The nanobody in this walk-through covers a patch of an EthD family reductase from Chloroflexota where helices lie beside a β-sheet. The helices offer a mix of polar, charged and nonpolar side chains, while the strands contribute mostly hydrophobic ones. Nothing here has been measured in the laboratory: every structure and every effect on binding comes from a model.

The target sequence is: MTKFVVMFHHPQDTFIFENAYTDFLALVERMPDIERRQVVHLTGSPSGQAPFFRVMELYFKDHATMEKALLTPEGQEAGNELRRFGENGITMWYGDVYEDAGGSN

The starting nanobody is: EVQLVESGGGLVQTGGSLRLSCTASGSLSRFYALGWYRQVPGTQYELVAGIDFKDDTEYEDSVKGRFTISRDNAKNTLYLQMNSLKPEDTGMYYCAGKTWLRPSGSWGQGTQVTVSS

Predicted complex (target, then binder):
């Protein structure tokens, strides 16, 4: 399983941010082959303020499925919408997900 | 990774024209957005002209009506036709393409445009 992560930095204007985010989310919802979608509203960190405002996580079967989905017309439209957040408004990464059972089973 | 290489810069008189080219090492269709950016000394990079995956174009106000962005997907080449050049258009011009995997863009090395009075 592979995930693509979009981390949104703290916006200067939350009203403008929420409008852009709503439009972006609507486009992401049209993308094919997303196994699971998570949104994290950060509430803090051990050092004080959370380092990001919001995180969206998109899960795909594998890396090839992720790349194919991103290149579809739907994926290209969602990607183009990211420009509304500015060059310093987001940080993105992807990686392979390895999952075990919780804790001291 | 797709590499971008600019060409066509040079010295030109006020009122003259230049055509910039940006040749990609792979398909331009991988980019959801392509654009020409410029930097004058002591300033930030600014978008001069952009074209998205649907061929919708956008222009900086100061170049509207004078500059035209276009692309030839068969040649993997992006163009900027610059007409009615002014000294304020002087700067280093960069081609950049954006993807999900490179949202800050894949950038060329730049080509210098100098417009003399």
């Amino acid at each position: 399983m592979t995930k693509f992560v979009v981390m949104f930095h703290h916006p200067q204007d939350t009203f403008i941010f929420e409008n852009a985010y709503t439009d972006f989310l609507a486009l992401v919802e049209r993308m094919p082959d997303i196994e699971r979608r998570q949104v994290v509203h950060l509430t803090g960190s051990p050092s004080g303020q959370a380092p990001f405002f919001r995180v969206m996580e998109l899960y795909f079967k594998d890396h090839a499925t992720m790349e194919k989905a991103l290149l579809t017309p739907e994926g290209q439209e969602a990607g183009n919408e990211l420009r509304r957040f500015g060059e310093n408004g987001i940080t993105m990464w992807y990686g392979d997900v390895y999952e075990d059972a919780g804790g001291s089973n | 990774e797709v590499q971008l290489v600019e060409s066509g810069g040079g010295l030109v008189q006020t009122g003259g024209s230049l055509r910039l080219s940006c040749t990609a090492s792979g398909s331009l269709s991988r980019f959801y957005a392509l654009g020409w950016y410029r930097q004058v000394p002591g300033t930030q990079y600014e978008l001069v002209a952009g074209i998205d995956f649907k061929d919708d174009t956008e222009y900086e106000d100061s170049v509207k009506g004078r500059f035209t962005i276009s692309r030839d997907n068969a040649k993997n080449t992006l163009y900027l036709q610059m007409n009615s050049l002014k000294p304020e258009d002087t700067g280093m011009y960069y081609c950049a393409g954006k993807t999900w995997l490179r949202p800050s863009g894949s950038w060329g090395q730049g080509t210098q445009v100098t417009v003399s009075s």

Residues are numbered sequentially along each chain, without an antibody numbering scheme. At the start, the binder's CDR1 and CDR2 loops lie along the target helix carrying Q76, N80 and R83, and CDR3 reaches toward the target's strand residues F4, M92 and Y94. Every mutation is made in the binder, and each trial builds on the best design so far, called the current lead.

## Trial 1: Y32S

The binder's Y32, in CDR1, lies against Q76, G79, N80 and R83 of the target helix. This trial replaces it with serine. According to the prediction, the Y32S variant binds the target far worse than the current lead, which is still the starting design.

The model finds no reliable placement for the variant, so there are no new contacts to read. Serine keeps a hydroxyl but probably cannot cover the stretch of helix that the ring spans.

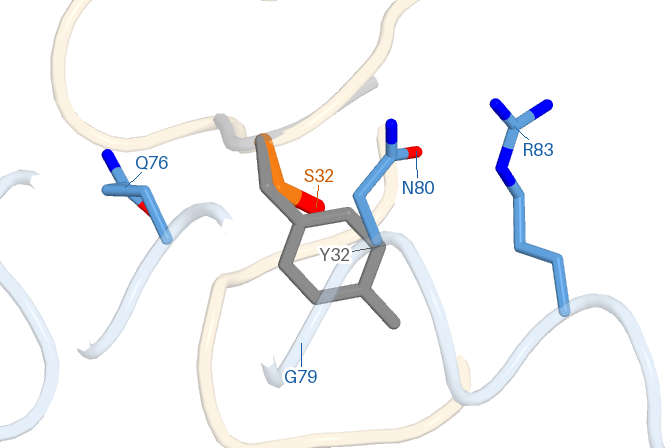
Y32S is laid onto the earlier design's pose, with the old side chain in gray, the new one in orange and target residues Q76, G79, N80 and R83 in blue. Throughout, dashed lines are the polar contacts of just the one model drawn; some don't hold up in repeat predictions, and the text doesn't count them.

## Trial 2: Y32D

The same tyrosine, whose contacts include the target's positively charged R83, now becomes aspartate. It seems from the modelling that Y32D, when placed in the current lead, is highly unfavorable to binding.

Again the pose is uncertain. An acid near an arginine looks attractive on paper, but any such attraction apparently fails to make up for the lost ring.

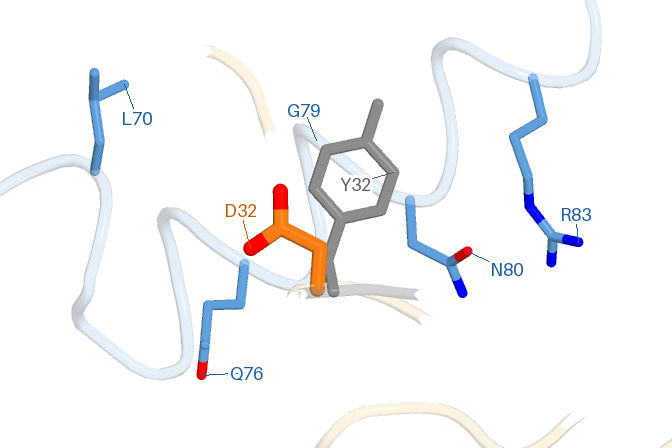
Y32D is shown with target residues L70, Q76, G79, N80 and R83.

## Trial 3: D55G

D55 sits in CDR2 and has no lasting contact with the target. With D55G applied, predicted binding is enhanced, and the variant becomes the current lead.

The glycine makes no steady contact either, so the interface does not explain the gain. Glycine permits backbone angles that other residues find costly, and it may ease the turn of the loop. Losing a negative charge could also matter.

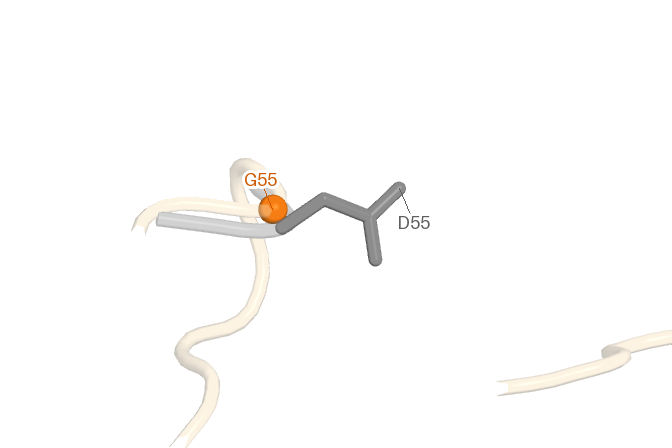
D55G is shown with no target residue close enough to be drawn.

## Trial 4: K98L

K98, in CDR3, only grazes the target's R83. Leucine replaces its flexible, charged side chain with a branched hydrocarbon. According to the prediction, the K98L variant binds worse than the current lead, so the lysine stays.

L98 does settle against R83, which shows that an added contact need not be an improvement. This polar edge of the site may be better suited to a long, positively charged residue.

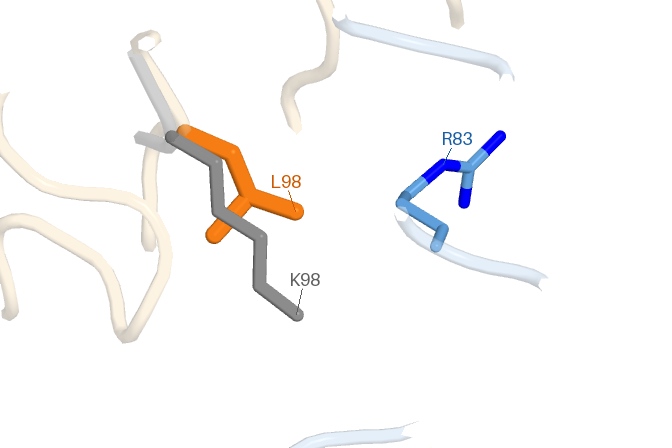
K98L is shown beside the target's R83.

## Trial 5: T99S and R102N

Two CDR3 residues change together, T99 to serine and R102 to asparagine, and neither original residue touches the target consistently. In the model, this pair seems favorable to binding, and both mutations join the current lead.

The new residues also lack steady contacts. They flank the binder's W100 and L101, so they may affect how the loop presents those side chains. That is conjecture, and neither mutation can be credited alone.

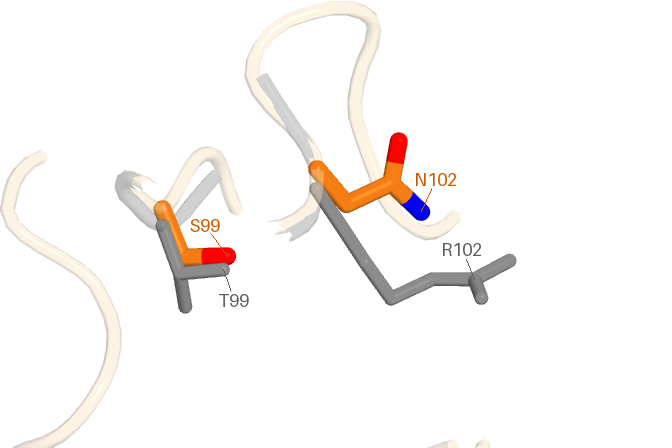
T99S and R102N are shown with no target residue near enough to be drawn.

## Trial 6: F53L and K98R

In the current lead, F53 of CDR2 rests on the target's P73, Q76 and E77, while K98 brushes R83. They become leucine and arginine, respectively. With both applied, binding is expected to be greatly reduced, and the pair is set aside.

The variant has no dependable pose. Leucine lacks the flat face that phenylalanine lays on the helix, which is a plausible cause, but this trial cannot separate the two mutations.

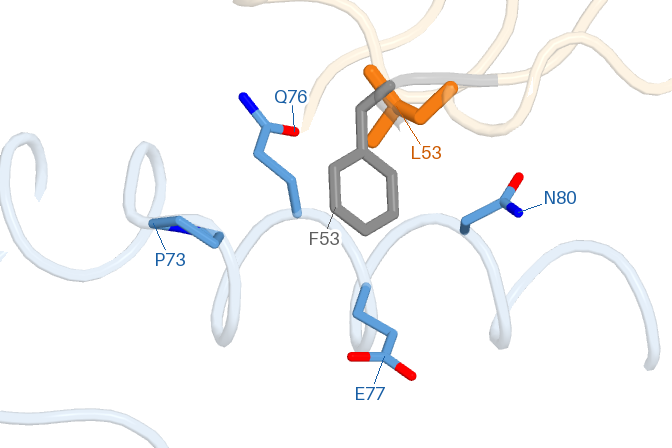
F53L is shown with target residues P73, Q76, E77 and N80.

## Trial 7: Y32Q

Y32 still covers the target's Q76, G79, N80 and R83. Glutamine offers more reach than serine or aspartate, along with a neutral amide. According to the prediction, the Y32Q variant binds far worse than the current lead.

The model cannot place this binder with confidence. Length and hydrogen-bonding ability alone appear to be poor substitutes for a broad, rigid ring.

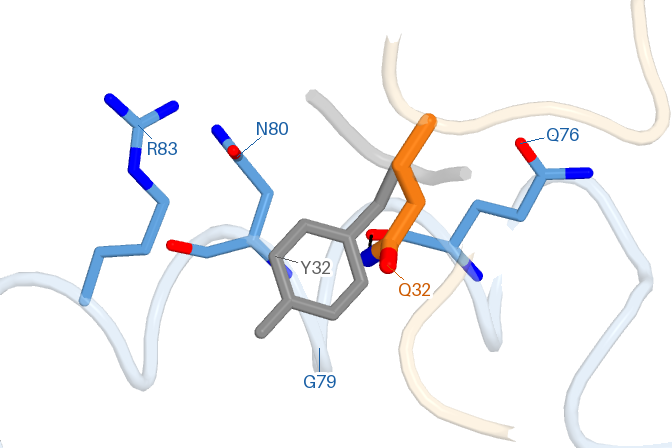
Y32Q is shown with target residues Q76, G79, N80 and R83.

## Trial 8: A33Y

A33, in CDR1, touches the target's R83 with its small side chain, and this trial enlarges it to tyrosine. It seems that A33Y is favorable to modelled binding, and it is carried forward.

Y33 both lies against R83 and forms a hydrogen bond to it. Elsewhere, the binder's K98 gains a salt bridge to the target's E87. Tyrosine is a natural partner for arginine, whose flat, charged end can rest on an aromatic ring, so the gain plausibly comes from covering R83 more fully, perhaps helped by the new bridge.

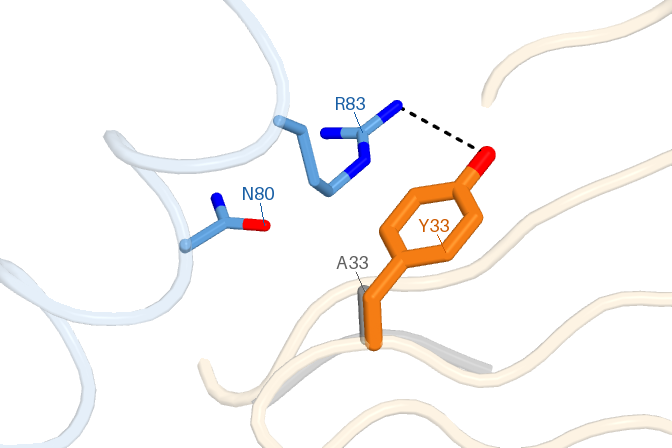
A33Y is shown with target residues N80 and R83.

## Trial 9: D52Q

D52, in CDR2, formed a hydrogen bond to the target's N80 in the starting design but hardly reaches it in the current lead. With D52Q applied, computed binding is enhanced, and this variant takes over as the current lead.

Q52 leans on N80 and makes a hydrogen bond with it. Its neighbors adjust: F53 gains contact with P73 while leaving E77 and N80, and Y33 loses its hydrogen bond to R83 but stays against it. The benefit could come from the new contact or simply from removing a negative charge near a helix that carries the acidic E77.

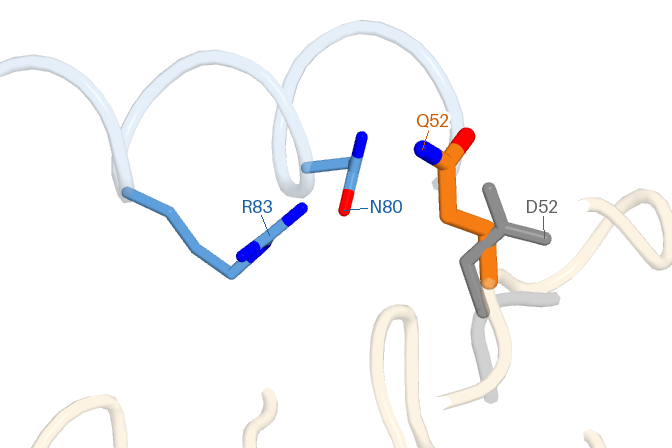
D52Q is shown with target residues N80 and R83.

## Trial 10: Y33D and L101H

Y33 rests on the target's R83, and L101 of CDR3 sits against the target's E67 and Y94. They become aspartate and histidine, respectively. According to the prediction, the double variant binds far worse than the current lead.

D33 forms a salt bridge with R83, and H101 keeps Y94 but loses E67. The binder's R30 now pairs with E67, W100 gains packing on G75, and Y32 loses contact with R83. The new charge pairs probably do not repay the lost packing, since exposed salt bridges compete with water. The blame cannot be divided between the two mutations.

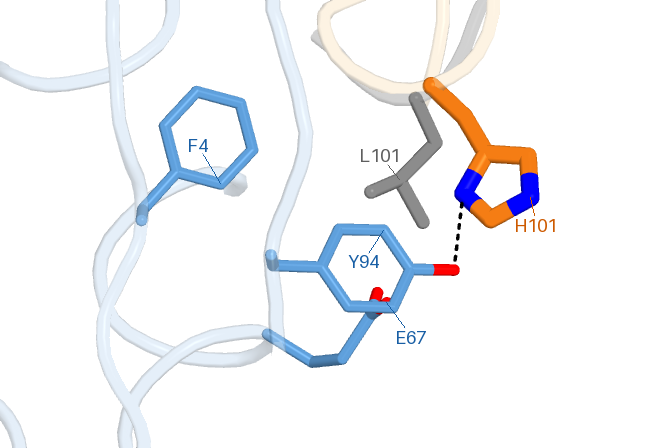
L101H is shown with target residues F4, E67 and Y94.

## Trial 11: F53I

F53, now lying on the target's P73 and Q76, changes to isoleucine. The model suggests that F53I, when placed in the current lead, is strongly unfavorable to binding.

I53 only skims Q76 and no longer holds P73. Aromatic rings stack well on proline, and a shorter, β-branched side chain probably cannot provide the same reach or shape.

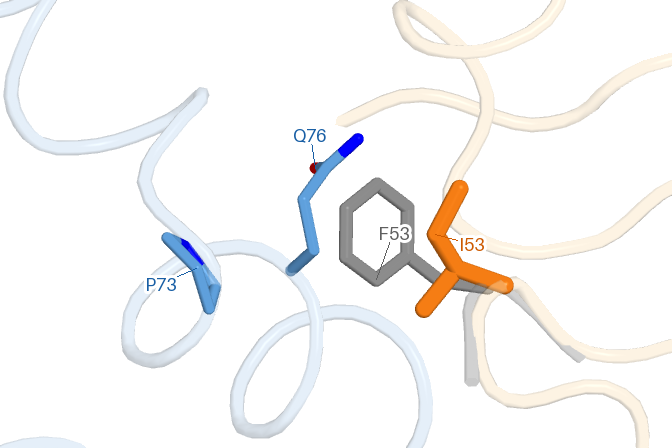
F53I is shown with target residues P73 and Q76.

## Trial 12: L101V

L101, which spans the target's helical E67 and strand residue Y94, is shortened to valine. With L101V applied, predicted binding is reduced, so leucine remains.

V101 has no steady contact with the target, although the neighboring W100 picks up packing on G75. Valine is hydrophobic too, but it appears too short to bridge this gap.

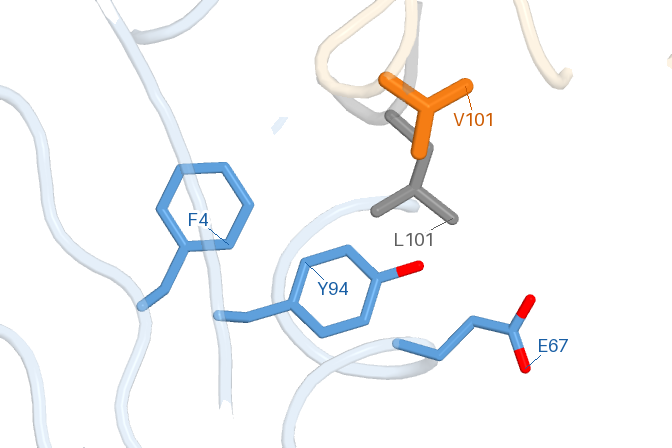
L101V is shown with target residues F4, E67 and Y94.

## Trial 13: Q52S

Q52, which touches and hydrogen-bonds to the target's N80, becomes serine. According to the prediction, the Q52S variant binds about as well as the current lead, which keeps its glutamine.

S52 scarcely meets N80, so the glutamine's hydrogen bond seems dispensable. This helps in reading trial 9: what the two neutral residues share is the absence of aspartate's charge, which may be the more important feature.

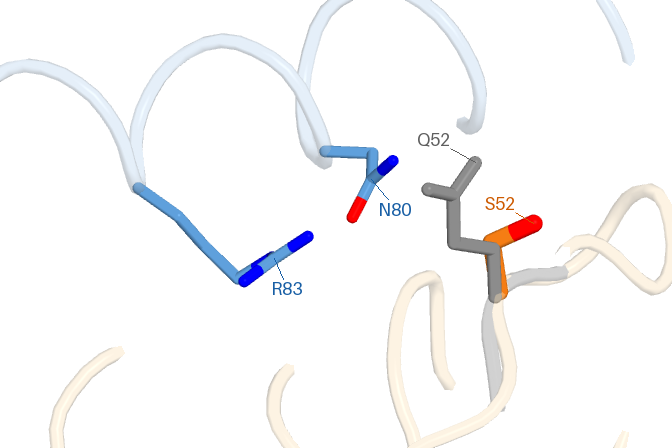
Q52S is shown with target residues N80 and R83.

## Trial 14: R30Y

R30, in CDR1, rests on the target's L71 and makes a hydrogen bond to Q76 through its backbone. It seems that R30Y is roughly inconsequential for predicted binding, and the current lead is unchanged.

Y30 gives up the L71 contact but retains the backbone bond. Main-chain interactions can survive a change of side chain, which may explain the tolerance here.

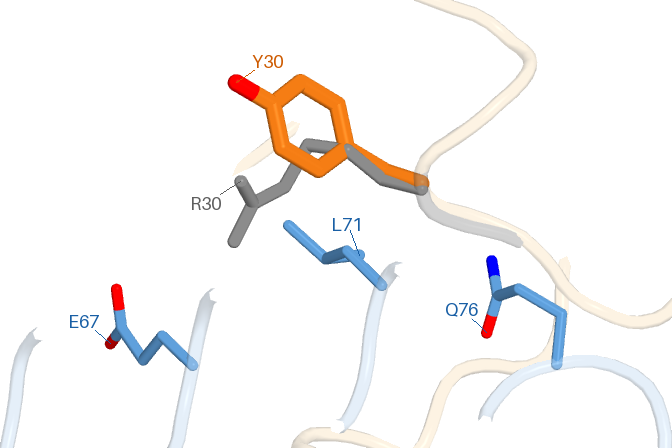
R30Y is shown with target residues E67, L71 and Q76.

## Trial 15: W100Y and L101V

W100, in CDR3, fills a pocket lined by the target's F4, F24, L70, A78, G79, L82 and M92, and forms a hydrogen bond to the backbone of G75. It becomes tyrosine, while L101, against E67 and Y94, becomes valine. With both applied, binding is predicted to fall sharply, and neither is kept.

No trustworthy pose emerges. L101V alone carried a smaller penalty, so W100Y probably adds to the damage, though it is not tested by itself. Tyrosine would fill less of this hydrophobic pocket and lacks tryptophan's ring NH, the likely donor to G75.

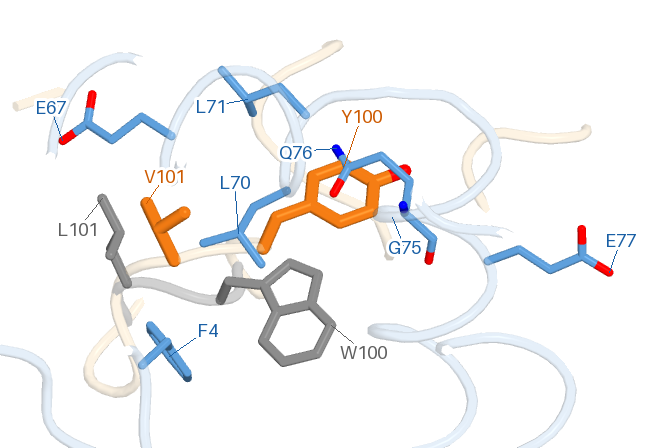
W100Y and L101V are laid onto the earlier design's pose, with target residues F4, E67, L70, L71, G75, Q76 and E77.

## Trial 16: Y32L

Leucine now replaces Y32, putting a nonpolar side chain where the ring meets the target's Q76, G79, N80 and R83. According to the prediction, the Y32L variant binds far worse than the current lead.

Its position on the target is unresolved. Hydrophobic bulk is apparently not enough, perhaps because a branched side chain cannot lie flat over the opening left by G79.

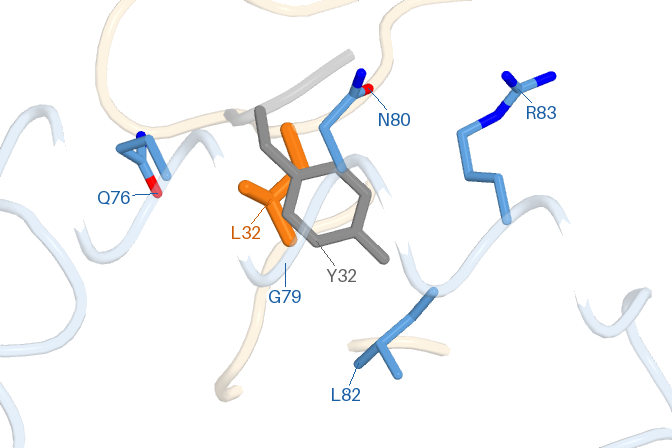
Y32L is shown with target residues Q76, G79, N80, L82 and R83.

## Trial 17: Y32N

Here Y32, on the same stretch of helix from Q76 to R83, becomes asparagine. It seems that Y32N is unfavorable to modelled binding, and the tyrosine stays.

N32 keeps Q76, G79 and N80 but misses R83, while the binder's L101 gains contact with the target's L70. The small, flat amide may imitate part of the ring. The contacts do not explain why it suffers less than the similar aspartate and glutamine, which were tried in earlier leads.

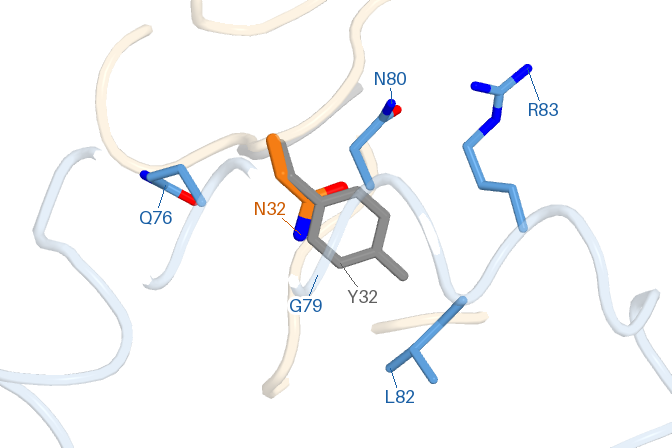
Y32N is shown with target residues Q76, G79, N80, L82 and R83.

## Trial 18: K98R

K98, now in a salt bridge with the target's E87, becomes arginine. With K98R applied, binding is expected to be about maintained, and the current lead keeps lysine.

R98 lies against R83 and gives up the bridge, which therefore seems inessential. Leucine also touched R83 yet fared worse, so a long, positively charged side chain may matter more than a particular partner. This result also points to F53L as the likelier cause of the loss in trial 6, although the lead has changed since then.

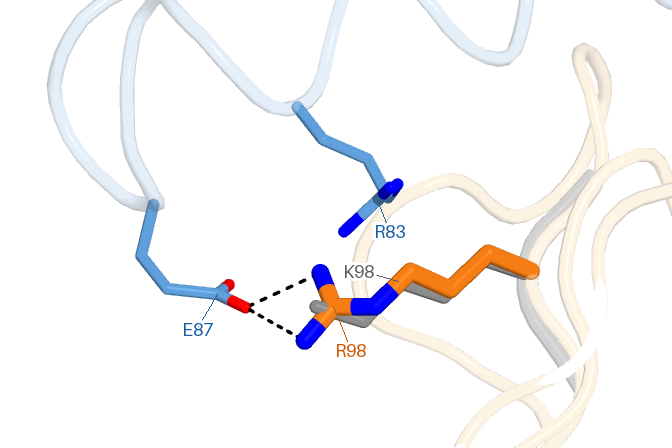
K98R is shown with target residues R83 and E87.

## What this target wants

The best design overall is the one reached in trial 9, carrying A33Y, D52Q, D55G, T99S and R102N. It is predicted to bind far better than the start, and its interface is modelled with confidence.

Its sequence is: EVQLVESGGGLVQTGGSLRLSCTASGSLSRFYYLGWYRQVPGTQYELVAGIQFKGDTEYEDSVKGRFTISRDNAKNTLYLQMNSLKPEDTGMYYCAGKSWLNPSGSWGQGTQVTVSS

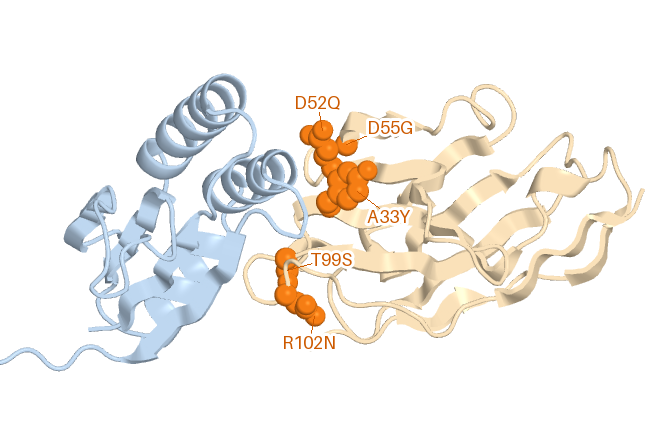
The whole final complex is shown with the target in pale blue, the binder in pale orange and the side chains that differ from the start as orange spheres.

The predictions favor aromatic side chains at the heart of the interface. The binder's W100 fills the hydrophobic pocket between helices and sheet, Y32 covers the target helix around G79, F53 rests on P73 and Q76, and Y33 lies against R83. Beside the pocket, position 101 appears to need leucine's reach toward the target's E67 and Y94.

The edges allow more choice. In the model, binder position 52 does well with neutral glutamine or serine, position 98 with lysine or arginine, and position 30 with arginine or tyrosine. The binder's S29 backbone bond to Q76, E58 salt bridge to R83 and P103 contact with M92 are present at both start and finish, but those positions are untested. Residues without steady contacts also deserve attention, since the predictions favor G55 and the pair S99 and N102.

The predictions argue against replacing Y32 or F53 with non-aromatic residues, shortening L101 or putting leucine at 98. From paired mutations, they also caution against shrinking W100 or trading packing around the target's R83 for a salt bridge.